A minibinder against an oyster bZIP domain-containing protein

The binder covers a surface where a loop carrying neighbouring phenylalanines lies beside helices with exposed aliphatic side chains, bordered by charged residues. It belongs to a bZIP domain-containing protein from Ostreidae, the oysters, and the sequence may represent just one domain. Every structure and outcome here comes from computation, with nothing measured in an assay.

Target sequence: MGDENKRKENGKVQQHRERNKAAKRKRDKLKSRLIQQERDEFFTREEKKSVKRAFFVETMSPEVSDDEDATRRVAIPFIWESSKMTDIKRVLDADYRQSLVVQSRRQKSKVFRSTTDVVRTPTPKDIPSWVISSTYVME

Starting binder, 66 residues: QSPAFELPDENGKVLARIDSNGNAELFSDSPKAKRFIERGKAYYAKYKKNPRKFSFFMRLLIIFLQ

Co-folded model of the target and the binder:
Amino acid sequence: MGDENKRKENGKVQQHRERNKAAKRKRDKLKSRLIQQERDEFFTREEKKSVKRAFFVETMSPEVSDDEDATRRVAIPFIWESSKMTDIKRVLDADYRQSLVVQSRRQKSKVFRSTTDVVRTPTPKDIPSWVISSTYVME
Amino acid sequence: QSPAFELPDENGKVLARIDSNGNAELFSDSPKAKRFIERGKAYYAKYKKNPRKFSFFMRLLIIFLQ
């Protein structure tokens, strides 16, 4: 009796821990991208406003462990995401990695992009139109 | 051999170009092409001794102007 209840509670605690870790990874990715955006003295005020409207937790792709290599992480793109948004993410991430000292850079896992999976969430509201793929039909 | 940064139009026609030595060529009178040259020269002036940063900002500029 007590062992079955303890297993149920442990299952819920483990599920809660996994959700918290996933949420933290999204916030950390957002923070690193925003830091690089703020350090760029050549973004105009208007461009910074547009990028800032595009970068919040709901636009950060989830990352999962690679099934074949647990040291790799795979980012799952959003079905609505434009190539422009993806390219900006890649440029910001590359600049962030190059800003790290060599030892930190070697320890930070490289994130690969899934070519087969997508995240099917609704498009976020009140975002710049360039974030959404021009071929994606919203209904 | 010096990589060039080119701003294309929607059909792929090059509107403007800046190479890694800061040499600029303008092929169109459009405001977009003029902004590319103006901002590209500013990036070169600031980052000419840091080719990695120059390339980084030129790529962002191309993305935003398209």
């Amino acid at each position: 009796m007590g062992d079955e209840n303890k297993r149920k509670e442990n299952g819920k605690v483990q599920q809660h821990r996994e959700r918290n870790k996933a949420a933290k990874r999204k916030r950390d990715k957002l923070k690193s991208r925003l830091i690089q955006q703020e350090r760029d003295e050549f973004f105009t005020r208007e461009e910074k406003k547009s990028v800032k409207r595009a970068f919040f937790v709901e636009t950060m792709s989830p990352e999962v462990s690679d099934d074949e290599d647990a040291t790799r992480r795979v980012a799952i793109p959003f079905i609505w995401e434009s190539s422009k948004m993806t390219d900006i993410k890649r440029v910001l991430d590359a600049d962030y990695r190059q800003s790290l000292v060599v030892q930190s850079r070697r320890q930070k896992s490289k994130v690969f992009r899934s070519t087969t999976d997508v995240v099917r969430t609704p498009t976020p509201k009140d975002i710049p139109s360039w974030v959404i793929s021009s071929t994606y039909v919203m209904e | 051999q010096s990589p060039a940064f080119e701003l294309p139009d929607e059909n792929g026609k090059v509107l403007a170009r800046i190479d890694s030595n800061g040499n600029a060529e303008l092929f169109s009178d459009s405001p977009k092409a003029k902004r590319f040259i103006e901002r590209g020269k500013a990036y070169y002036a600031k980052y000419k001794k840091n080719p990695r940063k120059f390339s980084f900002f030129m790529r962002l500029l191309i993305i935003f102007l398209q």

Three-letter names refer to the target unless marked as the binder's. In the starting model, the binder's first helix lies against Glu41, Phe42 and Glu47, while its second covers Phe43, Val51 and the helical face from Lys84 to Asp95. Each mutant is built on the current lead, initially this design, and compared with it.

The first mutant changes methionine 58 to leucine, at a second-helix position with no steady target contact. The mutation is predicted to spare affinity. The mutant cannot be placed with confidence, but a neutral result is reasonable for a conservative change off the interface. The lead stays as it is.

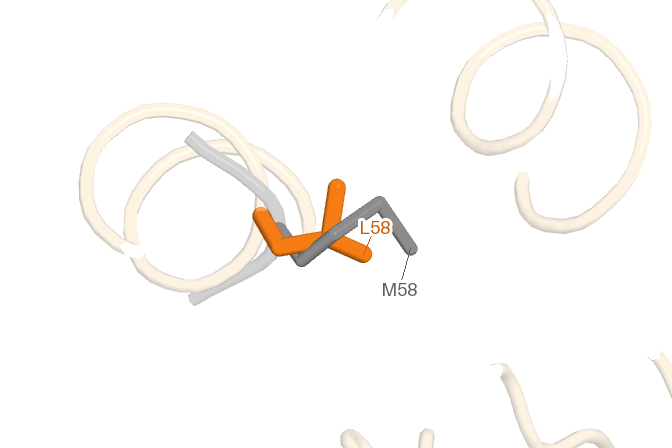
Methionine 58 to leucine, with the old side chain gray and the new one orange; target residues, blue in these close-ups, are too distant to be drawn. The close-ups each come from a single predicted structure, whose polar contacts are dashed; a bond that most other predictions lack is treated as absent in the text.

Next is isoleucine 63 to aspartate. The isoleucine rests against Lys84, Asp87 and Ile88, and its backbone hydrogen-bonds to Lys84. In the presence of aspartate, predicted binding appears diminished. No reliable pose emerges, but a carboxylate would plausibly give up hydrophobic contact and repel Asp87.

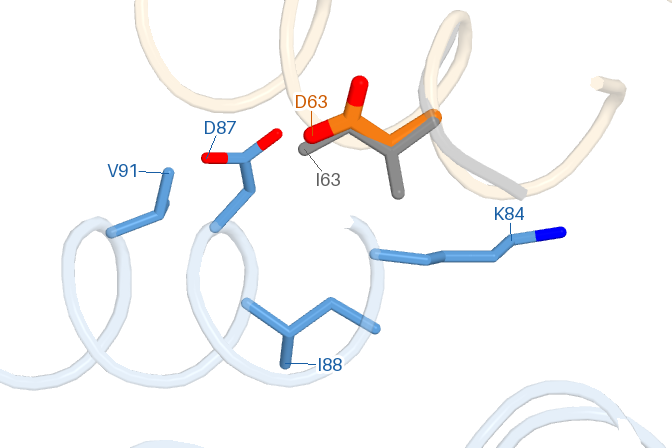
Isoleucine 63 to aspartate, overlaid on the earlier pose beside Lys84, Asp87, Ile88 and Val91.

Lysine 53 to tyrosine comes with arginine 59 to leucine. The lysine only grazes Asp95, and the arginine has no steady partner. The pair is computed to be unfavorable for binding. The pose is uncertain and the contacts offer no explanation, although removing positive charge near an acidic surface may contribute.

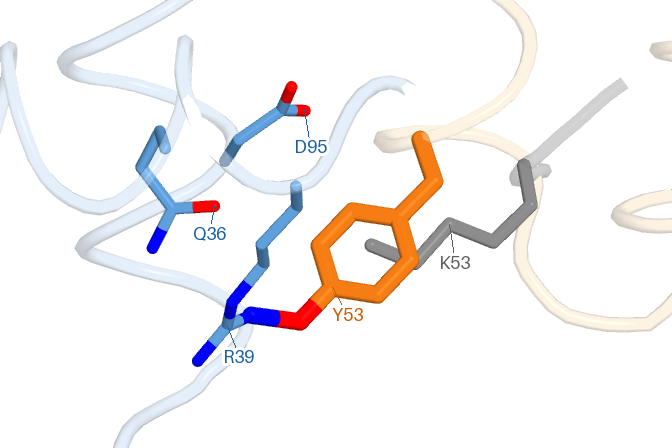
Lysine 53 to tyrosine, near the target's Gln36, Arg39 and Asp95.

Another mutant combines tyrosine 47 to phenylalanine with phenylalanine 64 to histidine. The tyrosine leans on Phe42, and the phenylalanine sits among Phe43, Val51 and Ile88. Together they are predicted to compromise affinity, leaving no dependable pose. Polar histidine may suit that greasy site poorly, but the two effects cannot be separated.

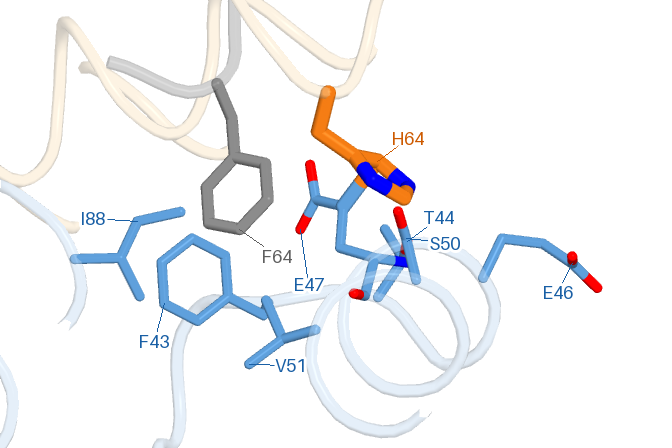
Phenylalanine 64 to histidine, with surrounding residues including Phe43, Glu47, Val51 and Ile88.

Tyrosine 43 to methionine is paired with leucine 60 to methionine. The tyrosine lies against Phe42 and hydrogen-bonds to its backbone, while the leucine touches Phe43 and Val91. With both substitutions, modelled binding appears greatly enhanced, and this becomes the current lead. Binder Met43 contacts both Phe42 and Phe43, and binder Met60 adds Ile88 to the leucine's partners. The pose shifts, letting binder Arg52 form a salt bridge with Asp95 and binder Phe57 reach Phe43, though binder Ile63 loses its hydrogen bond. Flexible methionines probably mould better to this surface, but neither earns the credit alone.

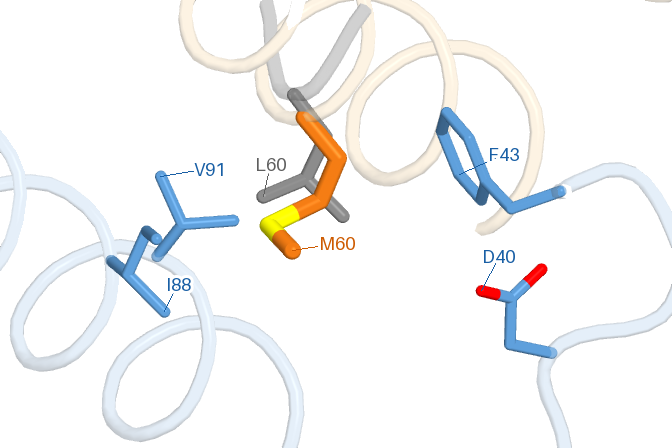
Leucine 60 to methionine, among Asp40, Phe43, Ile88 and Val91.

Now tyrosine 47 to leucine is tried alone, again replacing the ring that leans on Phe42. It is predicted to be favorable for binding and is carried forward. Leucine keeps the same partner, so the contacts do not explain the gain; a compact aliphatic group may simply fit that ring better.

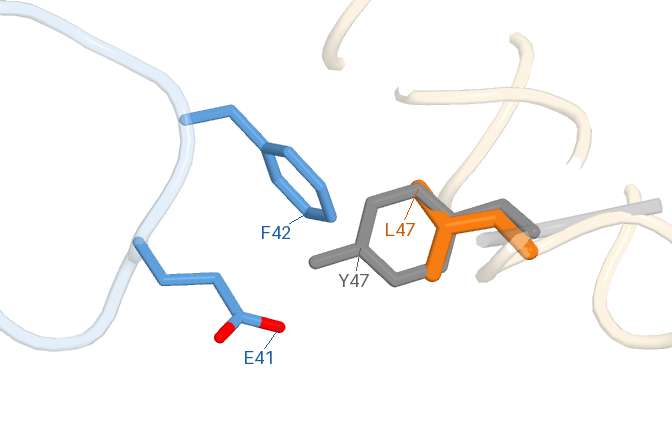
Tyrosine 47 to leucine, beside Glu41 and Phe42.

Arginine 52 to tryptophan accompanies leucine 61 to tyrosine. The arginine pairs with Asp95 and lies along Gln98 and Ser99, whereas the leucine just brushes Phe43. The double mutation compromises predicted affinity. Tryptophan retains only Gln98, and tyrosine gains nothing. Binder Lys46 also loses its salt bridge to Glu41, and binder Met43 its contact with Phe43, so the likely cost is interactions surrendered without replacement.

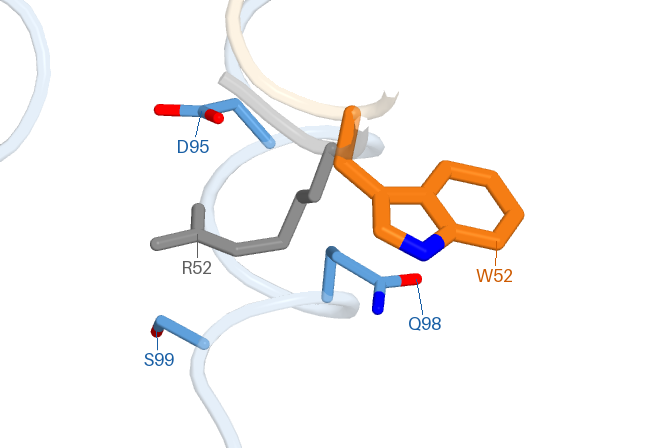
Arginine 52 to tryptophan, near Asp95, Gln98 and Ser99.

Phenylalanine 57 to lysine replaces a ring nestled against Asp40, Phe42 and Phe43. In its presence, computed binding appears sharply diminished. The lysine forms salt bridges with Asp40 and Asp95 but loses Phe43, and binder Arg52 lets go of Asp95. Exposed ion pairs seem poor compensation for aromatic packing.

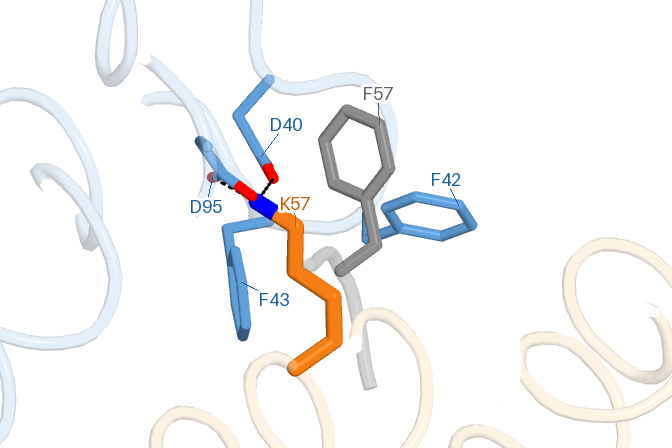
Phenylalanine 57 to lysine, with Asp40, Phe42, Phe43 and Asp95.

Arginine 59 to leucine returns on its own, with the arginine now resting on Val91. The substitution is predicted to be unfavorable for binding. Leucine touches Ile88 instead, while binder Phe56 loses Val91 and binder Arg52 loses its salt bridge. In this background, those disturbances may outweigh the new hydrophobic contact.

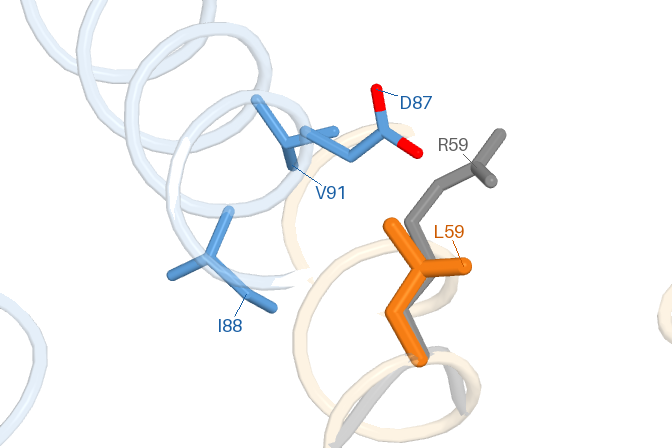
Arginine 59 to leucine beside Asp87, Ile88 and Val91, with the old binder overlaid on the new pose.

Methionine 60 to glutamine is combined with phenylalanine 64 to tryptophan. The methionine contacts Phe43, Ile88 and Val91, and the phenylalanine contacts Phe43, Glu47 and Val51. These mutations severely compromise predicted affinity, and the binder has no trustworthy placement. Burying a polar amide while enlarging the nearby ring could well disrupt the hydrophobic centre.

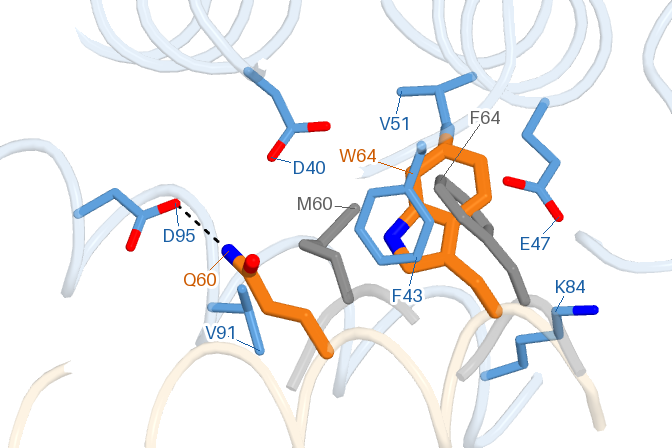
Methionine 60 to glutamine and phenylalanine 64 to tryptophan, with nearby residues including Phe43, Glu47, Val51 and Val91.

On the first helix, arginine 39 to histidine joins methionine 43 to isoleucine. The arginine hydrogen-bonds to the Phe42 backbone and pairs with Glu47, and the methionine spans Phe42 and Phe43. With these changes, modelled binding appears greatly diminished. Histidine keeps the hydrogen bond but not the salt bridge, and isoleucine reaches only Phe42. Both are shorter than the residues they replace, and either loss could matter.

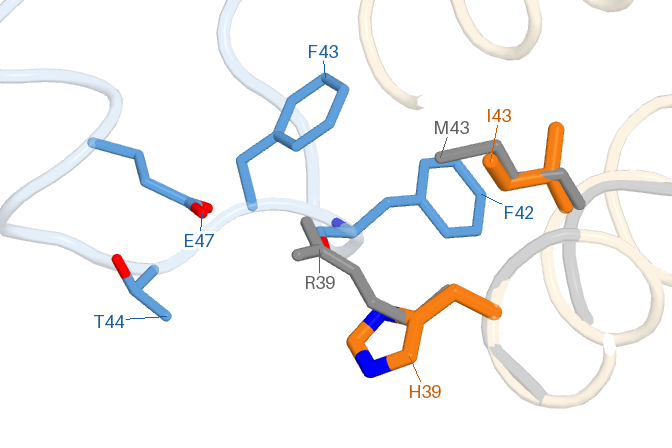
Arginine 39 to histidine and methionine 43 to isoleucine, by Phe42, Phe43, Thr44 and Glu47.

Methionine 43 to phenylalanine comes with phenylalanine 64 to alanine, changing residues that approach Phe43 from different helices. The combination is predicted to be strongly unfavorable for binding. There is no confident structure to inspect, but alanine would leave a gap by Val51, and a rigid ring may not follow the methionine's path.

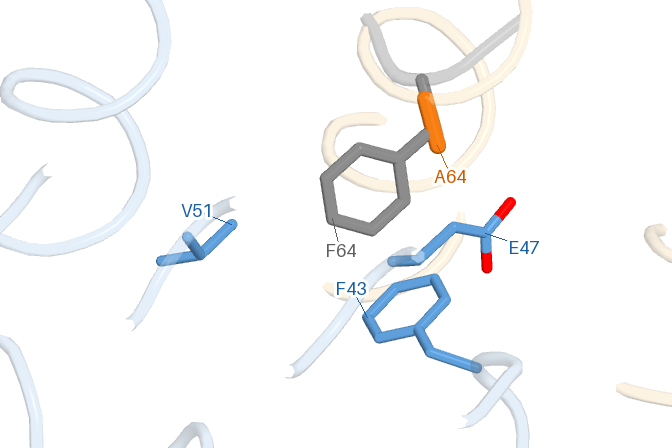
Phenylalanine 64 to alanine, overlaid on the earlier pose with Phe43, Glu47 and Val51.

Phenylalanine 64 to tryptophan is then tested alone, at its site against Phe43, Glu47 and Val51. The mutation is computed to compromise affinity. Yet tryptophan hydrogen-bonds to Glu47, reaches Ser50, Ile88 and Trp130, and makes a backbone hydrogen bond to Lys84. It does lose Phe43, suggesting that the fit against that ring matters more than wider contact.

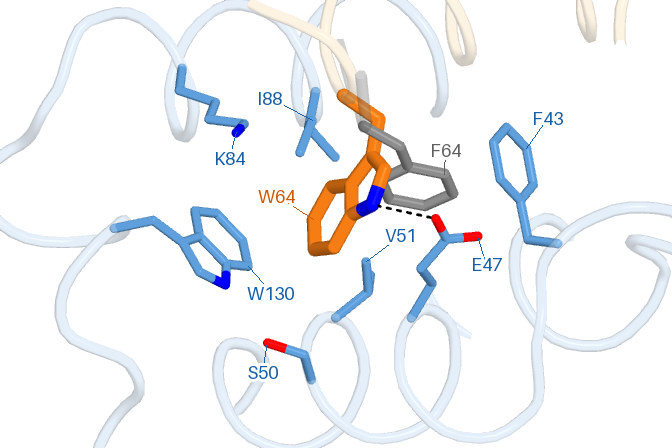
Phenylalanine 64 to tryptophan, among Phe43, Glu47, Ser50, Val51, Lys84, Ile88 and Trp130.

Arginine 52 to tyrosine is paired with arginine 59 to leucine, replacing the side chains that engage Asp95, Gln98 and Ser99, and Val91, respectively. In their presence, predicted binding appears enhanced, and the mutant becomes the current lead. Tyrosine lies along Ala94, Asp95 and Gln98, leucine covers Asp87, Ile88 and Val91, and binder Lys53 settles against Asp95. Since the leucine alone was unfavorable, the tyrosine makes the difference, though it may need that partner. Its packing plausibly replaces the salt bridge that the leucine had disturbed.

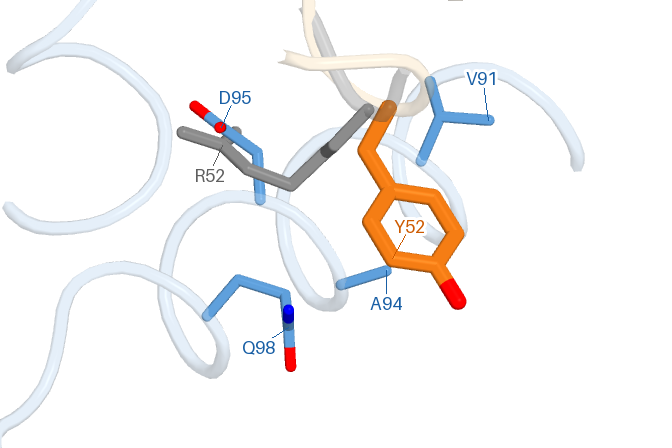
Arginine 52 to tyrosine near Val91, Ala94, Asp95 and Gln98, with the old binder overlaid on the new pose.

Lysine 53 to tyrosine is now combined with isoleucine 63 to valine. Here the lysine hydrogen-bonds to Gln36 and touches Asp95, and the isoleucine contacts Lys84 and Trp130. The pair is predicted to be highly unfavorable for binding. The pose is unresolved, but lost charge near Asp95 and shorter reach toward Trp130 are both plausible causes.

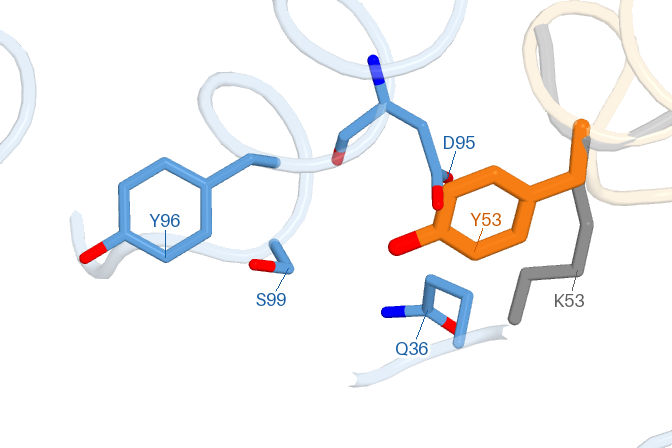
Lysine 53 to tyrosine, overlaid on the earlier pose with Gln36, Asp95, Tyr96 and Ser99.

Leucine 47 to isoleucine accompanies phenylalanine 64 to methionine. The leucine sits on Phe42, and the phenylalanine now meets Phe43, Glu47 and Ser50. The mutations heavily compromise predicted affinity. Isoleucine scarcely reaches Phe42, methionine drops Ser50, and binder Met60 loses Ile88 and Trp130. Both replacements are hydrophobic, so shape is probably the problem.

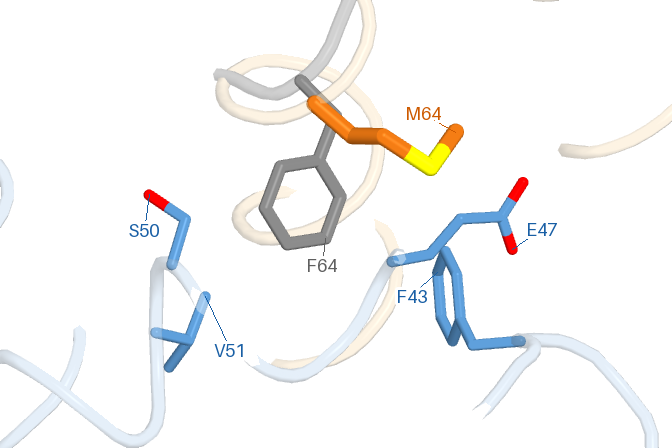
Phenylalanine 64 to methionine, beside Phe43, Glu47, Ser50 and Val51.

Phenylalanine 57 to lysine is repeated on the current lead, where the ring still contacts Asp40, Phe42 and Phe43. With lysine present, modelled binding again appears sharply diminished. The same salt bridges form and Phe43 is lost, while the pose shifts and binder Tyr52 leaves its partners. The aromatic ring likely helps hold the whole helix in position.

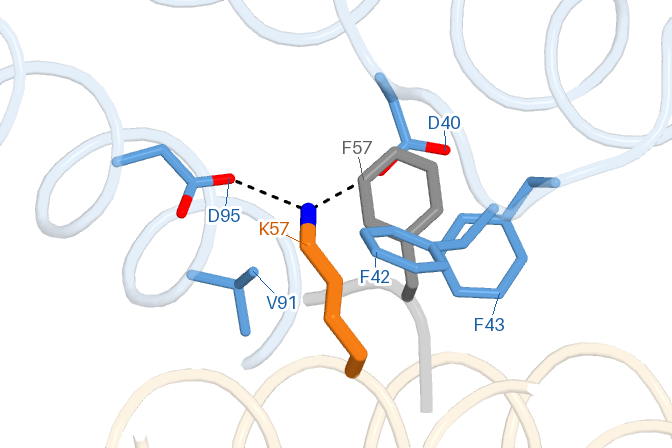
Phenylalanine 57 to lysine, with Asp40, Phe42, Phe43, Val91 and Asp95.

The best design overall carries tyrosine 43 to methionine, tyrosine 47 to leucine, arginine 52 to tyrosine, arginine 59 to leucine and leucine 60 to methionine. It is predicted to bind far better than the starting design, with a confidently modelled interface.

Final binder: QSPAFELPDENGKVLARIDSNGNAELFSDSPKAKRFIERGKAMYAKLKKNPYKFSFFMLMLIIFLQ

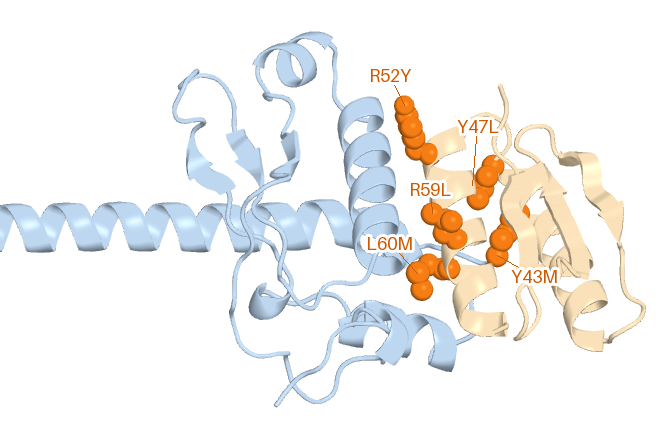
The whole final complex, with the target pale blue, the binder pale orange and side chains that differ from the start as orange spheres.

The predictions favor a binder that encloses Phe42 and Phe43 with closely fitted hydrophobic side chains: methionine at binder positions 43 and 60, leucine at 47, and phenylalanine at 57 and 64. Along the target's helix from Lys84 to Gln98, they favor binder Tyr52 together with Leu59, supported by binder Ile63 and the untested Phe56. At the rim, binder Arg39, Lys46 and Lys53 supply positive charge near Glu47, Glu41 and Asp95, though none is tested in isolation.

They argue against lysine at binder position 57, aspartate at 63, tryptophan at 64, and leucine at 59 without its tyrosine partner. Less certainly, because the evidence comes from paired substitutions, they discourage polar residues at 60 and 64, isoleucine at 43 or 47, and tyrosine at 53. Extra salt bridges and hydrogen bonds do not pay off in these models when packing against Phe43 is lost.